Point mutations in a minibinder directed at RNA polymerase subunit Rpo8

The target is the DNA-directed RNA polymerase subunit Rpo8 of a Thermoprotei archaeon, with the sequence MSIRVKCSVKDMQRSYIPNVYIAEMDCGDVRIKMDIHEEVRTFDPGDDVAVVISKEVPSYKEGVDYVATGYVVTFRDLENSRRKMIVSLWGFVVVMEAPSELFTEFSPMDKVYMKISKE

The starting design is a minibinder of 68 residues, with the sequence GEEKIKLIKQVENIYFYYDEDNDIYLVVFKFDLENGLETLVKSGYPYLKTREDLIKYAKDMLDIEVVN

This is the structural model for those sequences.
Amino acid sequence: MSIRVKCSVKDMQRSYIPNVYIAEMDCGDVRIKMDIHEEVRTFDPGDDVAVVISKEVPSYKEGVDYVATGYVVTFRDLENSRRKMIVSLWGFVVVMEAPSELFTEFSPMDKVYMKISKE
Amino acid sequence: GEEKIKLIKQVENIYFYYDEDNDIYLVVFKFDLENGLETLVKSGYPYLKTREDLIKYAKDMLDIEVVN
């Protein structure tokens, strides 16, 4: 009951939300766009990261890994059997675009954990 | 005072509001429950300072067109 992808951080730009950046990640067949507060930003463009979204508490390195909890909000259908899964991490939005099959174990209102670790 | 939250647009369970009292714009997520919609209050919401910022955020982050 987890999604695990390897990503390259492609972009980090200021958000329209104060003190927040929007990170963009290329994970092959998966793309991630996410809000991240400047005070907890632990990765930069050019970094390779492992991204986990799980319904269970992940193992993590305290002080090193980005870890947050939140809820699956909704899904938006796209062309070619792709979907966007929208997650809210205490108001910080994560949008994961992937083939719809990746999300079969996830539903709106599911509590989830997100971990991002540098590789 | 009275709650002065004005709905700008709704797409599925994503609501775009203007909060008159605080002069800010909100992106609010709600869930269908057996007894109605509930706001996920404890998770917080994105808030934007201007209508233009809301429109840009909705398009850039969520791929949603919010009109002026």

The site on the target is a surface of β-strands and adjoining loops. The strands supply nonpolar residues such as Ile22, Val73, Ile86 and Val93, together with polar Lys33, Asp35, Thr74, Arg76 and Ser88. The loops contribute Tyr16, Ile17 and Pro18, as well as Trp90, Gly91 and Met109. In the starting design, binder Phe29 and Phe31 lie against target Val73, while the binder's third helix makes contacts that extend from target Tyr16 to Ile86.

All structures here are computed models, and the effects on binding are predicted from them rather than measured. Each mutant carries one mutation in the binder and is compared with the reference, the best design up to that point, which is initially the starting design.

Glu12→Lys is predicted to weaken binding greatly. In the reference, this loop glutamate forms a hydrogen bond with target Thr74, whereas the mutant cannot be placed reliably on the target. Target Arg76 is nearby, so a plausible cause is repulsion between its positive charge and that of the new lysine.

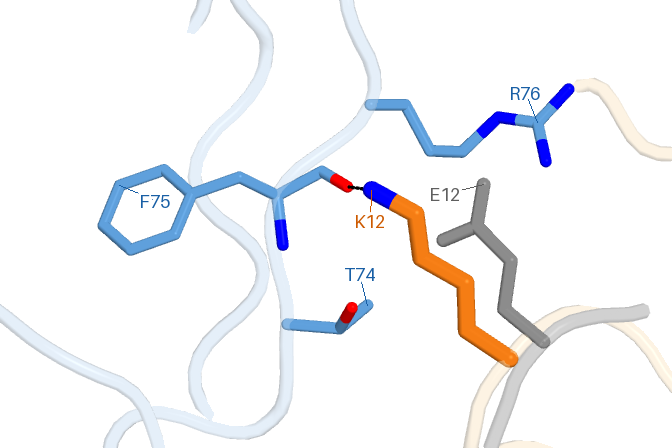
The Glu12→Lys mutation, with the old side chain in gray, the new one in orange and target Thr74, Phe75 and Arg76 in blue. Dashes in these pictures mark polar contacts in a single prediction; the discussion ignores those that don't recur across predictions.

In the third helix, Tyr57→Ile is predicted to weaken binding. The tyrosine rests against target Tyr16, Ile17 and Asp35 and forms a hydrogen bond with the aspartate. The mutant complex is too uncertain for its contacts to be read, but isoleucine has neither a broad ring nor a hydroxyl, and it probably cannot replace this combination of packing and polar bonding.

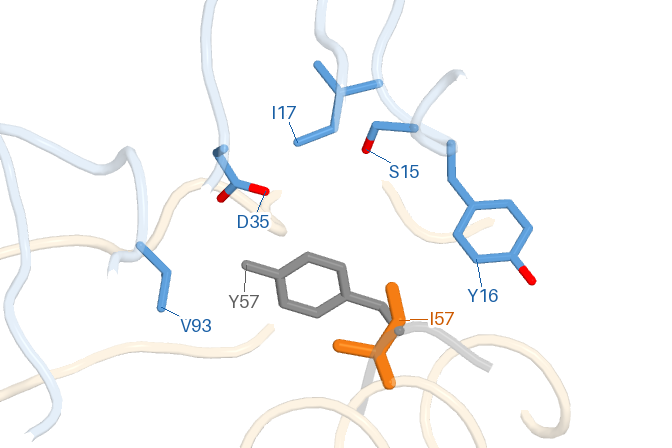
Binder Tyr57→Ile, shown with target residues including Tyr16, Ile17 and Asp35.

Weaker binding is also predicted for Thr39→Val, in the second helix. The threonine has no persistent contact with the target, and valine only grazes target Trp90. Around it the interface shifts: binder Ser43 exchanges its backbone-to-backbone hydrogen bonds with target Trp90 and Gly91 for a different bond to the Gly91 backbone, binder Pro46 leaves Gly91, and binder Tyr47 meets target Ile17 and Pro18. Replacing a hydroxyl with a methyl may alter how the helix sits, though no single contact clearly accounts for the result.

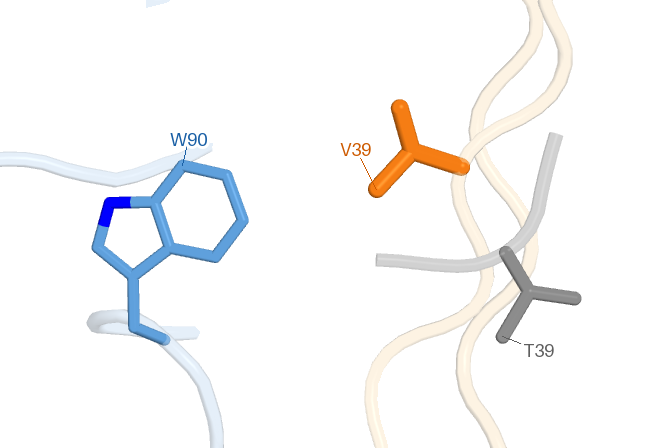
Thr39→Val near target Trp90, with the old binder laid onto the new pose.

Lys42→Arg is predicted to leave binding about the same. Both side chains are long and positive, and both only brush target Trp90 from the second helix. Binder Pro46 gains contact with target Phe92, while the backbone hydrogen bonds from binder Ser43 to target Trp90 and Gly91, and from binder Leu62 to target Arg76, disappear. These changes seem either minor or mutually offsetting, and the mutation is not kept.

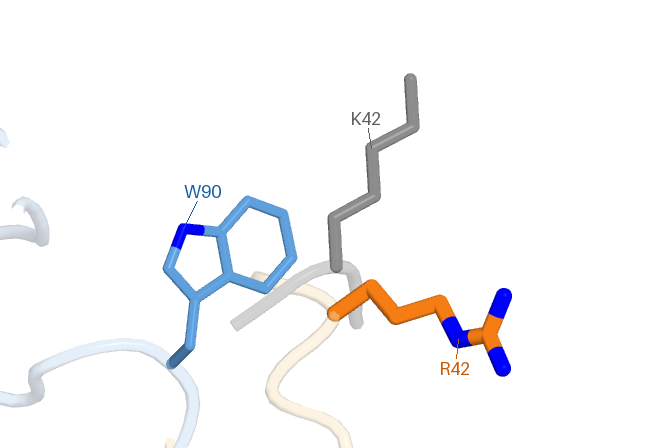
Binder Lys42→Arg beside target Trp90.

The Tyr57→Lys mutation is predicted to weaken binding severely. No dependable arrangement of the complex emerges to compare with the tyrosine's contacts at target Tyr16, Ile17 and Asp35. Lysine could in principle pair with the aspartate, but a flexible, charged chain appears to be a poor substitute for a ring among these largely nonpolar neighbors.

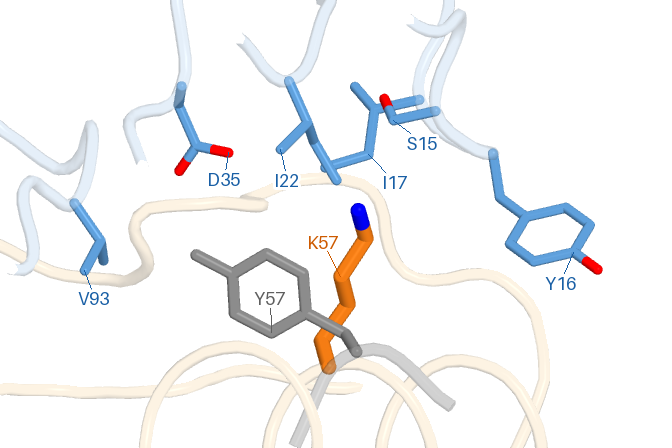
Tyr57→Lys among target residues including Tyr16, Ile17, Ile22 and Asp35.

For Ser43→Ile, the prediction is much weaker binding. In the reference, this second-helix serine comes close enough to bond through its backbone to the backbone of target Trp90 and Gly91. The mutant's position on the target is unresolved. Since isoleucine offers the same backbone groups, the likely difficulty is its bulky, branched side chain, which may crowd a place where the two chains approach closely.

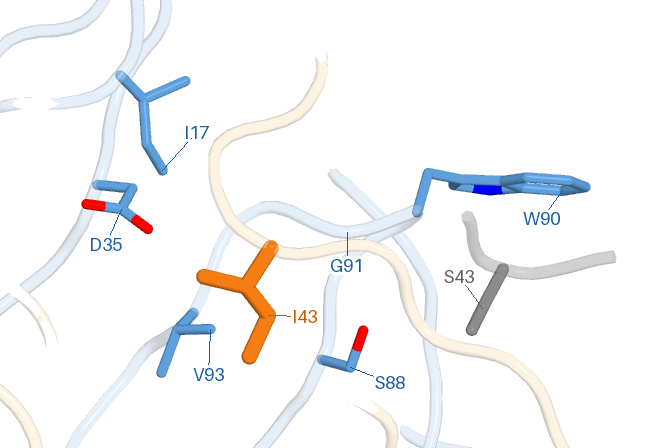
Ser43→Ile, with the mutant laid onto the earlier design's pose, near target residues including Ser88, Trp90 and Gly91.

Tyr57→Thr is predicted to weaken binding sharply. Threonine retains a hydroxyl, but holds it close to the backbone, probably too far from target Asp35, and offers little surface to target Tyr16 and Ile17. The model gives no trustworthy placement with which to check this. Taken with isoleucine and lysine, the result suggests that position 57 depends on the reach and aromatic shape of tyrosine.

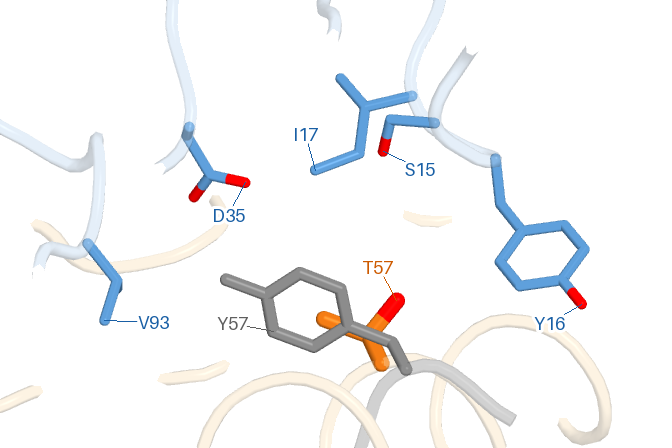
Binder Tyr57→Thr with target Ser15, Tyr16, Ile17, Asp35 and Val93.

One helical turn away, Asp53→Glu is predicted to weaken binding. The aspartate lies against target Tyr16, while the glutamate mutant has no well-defined binding geometry. The charge is unchanged, so the extra methylene may fit poorly beside the target ring. The starting design remains the reference.

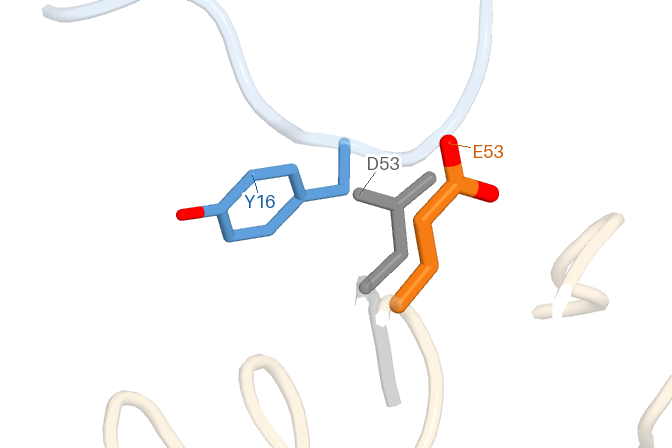
Binder Asp53→Glu next to target Tyr16.

Little change in binding is predicted for Leu33→Met, in the first helix. Methionine sits against target Met109 as leucine does, and the only contact lost is between binder Ile64 and target Arg76. Either nonpolar side chain appears adequate here, and leucine is retained.

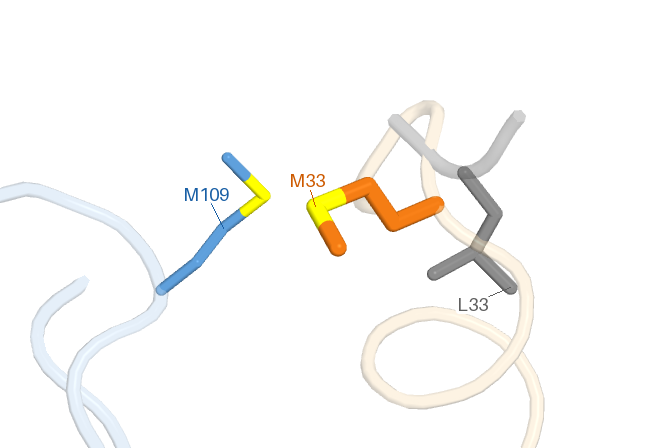
Leu33→Met beside target Met109, with the old binder superimposed on the new pose.

The neighboring mutation, Asp32→Glu, is predicted to strengthen binding. Residue 32 makes only a glancing contact with target Met109 in either form, and the differences lie elsewhere. Binder Phe31 gains packing against target Tyr71, and binder Tyr45 meets target His37 and forms a hydrogen bond to the backbone of target Pro18. Binder Ser43 loses its backbone bonds to target Trp90 and Gly91, and binder Asp60 no longer lies against target Tyr16. The longer side chain may favor a different seating of the binder, although its own contacts do not explain the gain. This mutant becomes the reference.

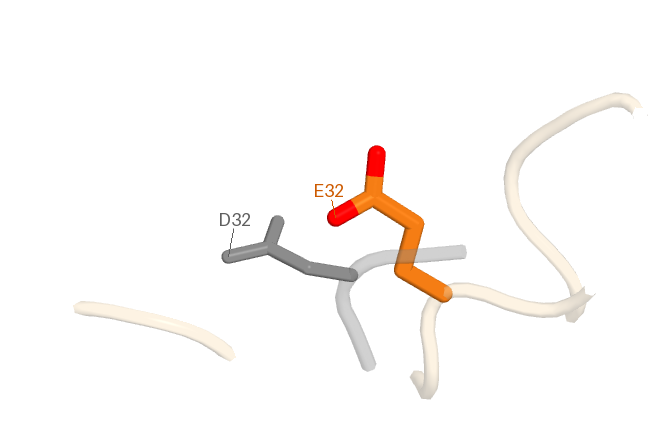
Binder Asp32→Glu, with no target residue close enough to be drawn.

On the Glu32 background, Asn35→Tyr is predicted to strengthen binding greatly. The asparagine in the first helix has no lasting contact with the target, whereas tyrosine settles against target Trp90. An aromatic ring suits the broad face of a tryptophan, and covering that surface is a likely source of the gain. Other changes may contribute: binder Glu12 forms a salt bridge with target Arg76, binder Ile14 reaches target Val73, and binder Phe29 reaches target Gly91. Binder Tyr45 gives up its contacts with target Pro18, His37 and Phe92. The design carrying both Glu32 and Tyr35 is now the reference.

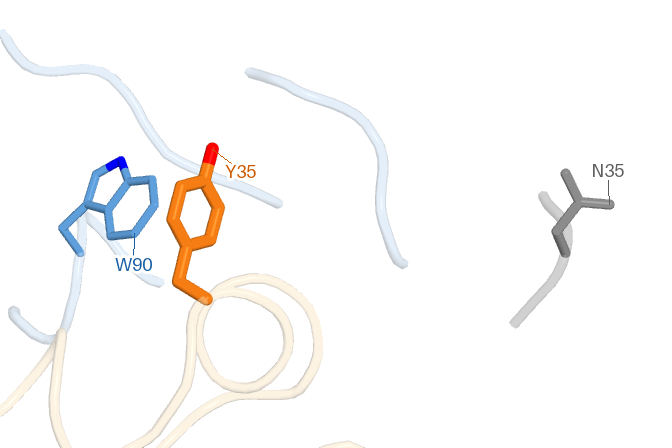
Asn35→Tyr and target Trp90, with the old binder laid onto the new pose.

Asn13→His is predicted to weaken binding by a wide margin. The loop asparagine forms a hydrogen bond with the backbone of target Val73, but histidine merely leans on that residue. Although binder Leu33 gains contact with target Met109, binder Lys30 loses it. Also lost are the salt bridge from binder Glu12 to target Arg76 and a hydrogen bond that Glu32 makes to target Ser88 in the current reference. The small amide probably fixes the loop against the target strand in a way that the larger ring cannot.

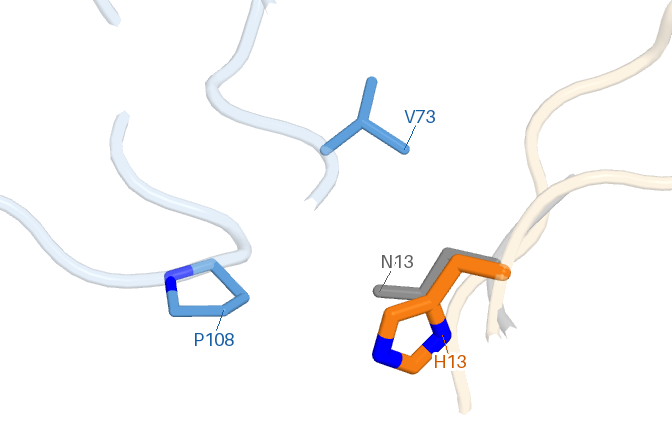
Binder Asn13→His with target Val73 and Pro108.

The charge reversal Lys56→Glu leaves predicted binding essentially unchanged. Either residue rests on target Tyr16, which suggests that the contact uses the hydrocarbon part of the side chain more than its charged tip. A salt bridge appears between binder Asp60 and target Lys33 without a clear net benefit, and the reference keeps Lys56.

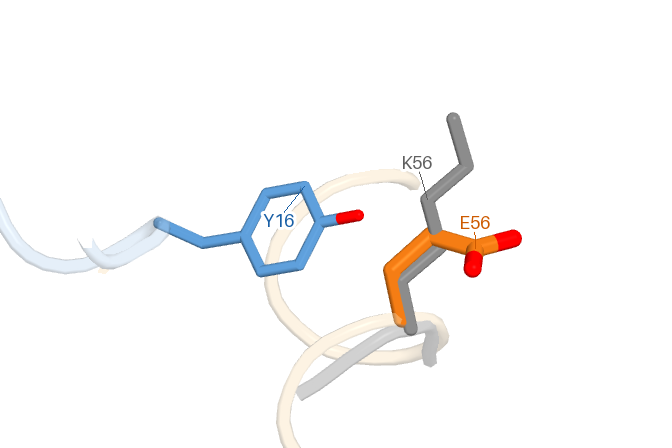
Binder Lys56→Glu alongside target Tyr16.

No appreciable effect on binding is predicted for Asp21→Glu. Neither residue engages the target consistently from this loop, and the charge is preserved, so there is little reason for the interface to respond. The mutation is not carried forward.

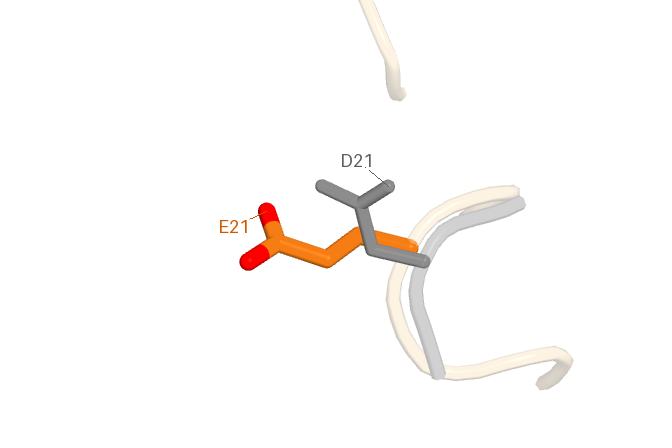
The Asp21→Glu mutation, with no target residue near enough to show.

Leu48→Ile is likewise predicted to leave binding much as it is. Both isomers lie against target Tyr16 and Ile17, and no other contact changes. This loop position seems to tolerate a different branching of its nonpolar side chain, and the reference stands.

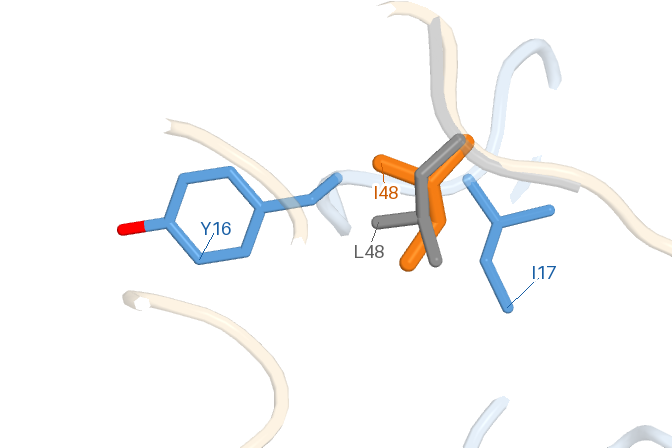
Binder Leu48→Ile with target Tyr16 and Ile17.

In the third helix, Asp60→Leu is predicted to weaken binding greatly. The backbone hydrogen bond to target Lys33 survives, and leucine adds packing against target Tyr16 and Ile22, while binder Lys30 loses contact with target Met109. These contacts do not readily explain so large a loss. One possibility is that a negative charge near target Lys33 is worth more than the added nonpolar surface, even though the reference shows no steady salt bridge there.

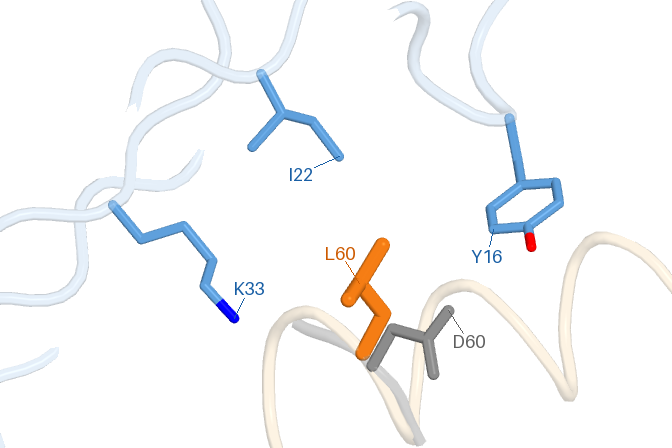
Binder Asp60→Leu among target Tyr16, Ile22 and Lys33.

With Glu12→Pro, predicted binding stays about level. Proline makes no sustained contact with the target, giving up both the hydrogen bond to target Thr74 and the salt bridge with target Arg76. Those interactions therefore seem dispensable, unless a stiffer loop compensates for them. The earlier lysine result, although obtained on the starting design, is thus better attributed to adding a positive charge than to removing the glutamate. The reference retains Glu12.

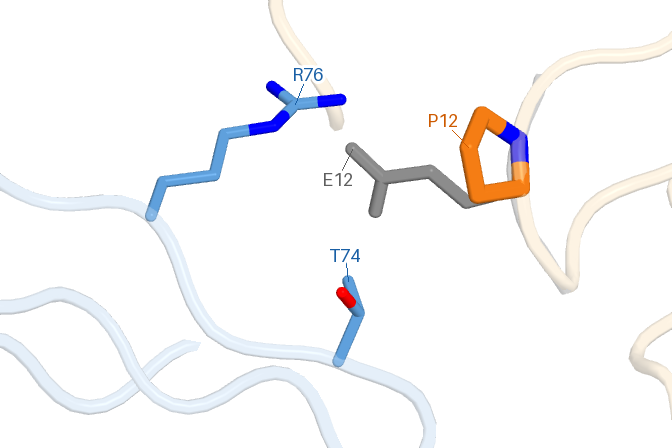
Binder Glu12→Pro near target Thr74 and Arg76.

The best design overall carries Asp32→Glu and Asn35→Tyr. It is predicted to bind far more strongly than the starting design, and its interface is modeled with confidence. Its sequence is GEEKIKLIKQVENIYFYYDEDNDIYLVVFKFELEYGLETLVKSGYPYLKTREDLIKYAKDMLDIEVVN

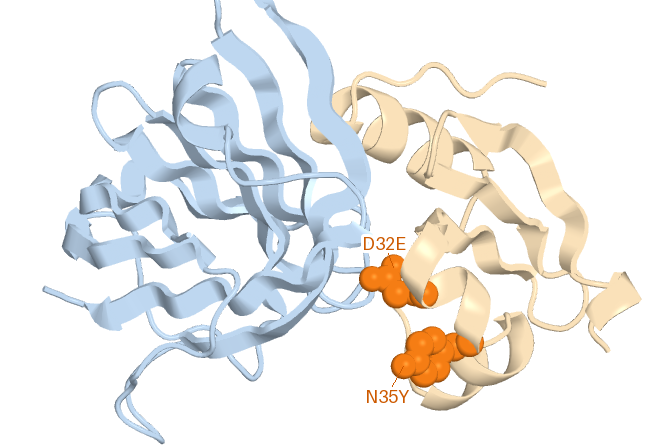
The whole final complex, with the target in pale blue, the binder in pale orange and the side chains that differ from the start, Glu32 and Tyr35, as orange spheres.

The predictions favor a binder that engages both target Trp90 and target Tyr16 with aromatic side chains. At Trp90 they favor tyrosine at binder position 35, joined in the final model by binder Phe31, Leu40 and Tyr45. Glutamate is preferred to aspartate at position 32, and in that model it also lies against Trp90 and forms hydrogen bonds with its backbone and with target Ser88. At Tyr16 they favor binder Tyr57, which also covers target Ile17 and bonds to target Asp35, supported by the short Asp53 and by leucine or isoleucine at position 48. Binder Phe29, Met61 and Leu62 provide nonpolar packing around target Val93, although no mutant tests them.

Among the binder's polar positions, the predictions favor asparagine at 13, bonded to the backbone of target Val73, and aspartate at 60, near target Lys33. Positions 21, 33, 42 and 56 tolerate the mutations tried. The changes to avoid, by these predictions, are lysine at 12, histidine at 13, glutamate at 53, loss of the tyrosine at 57, and nonpolar replacements for the small polar residues at 39, 43 and 60.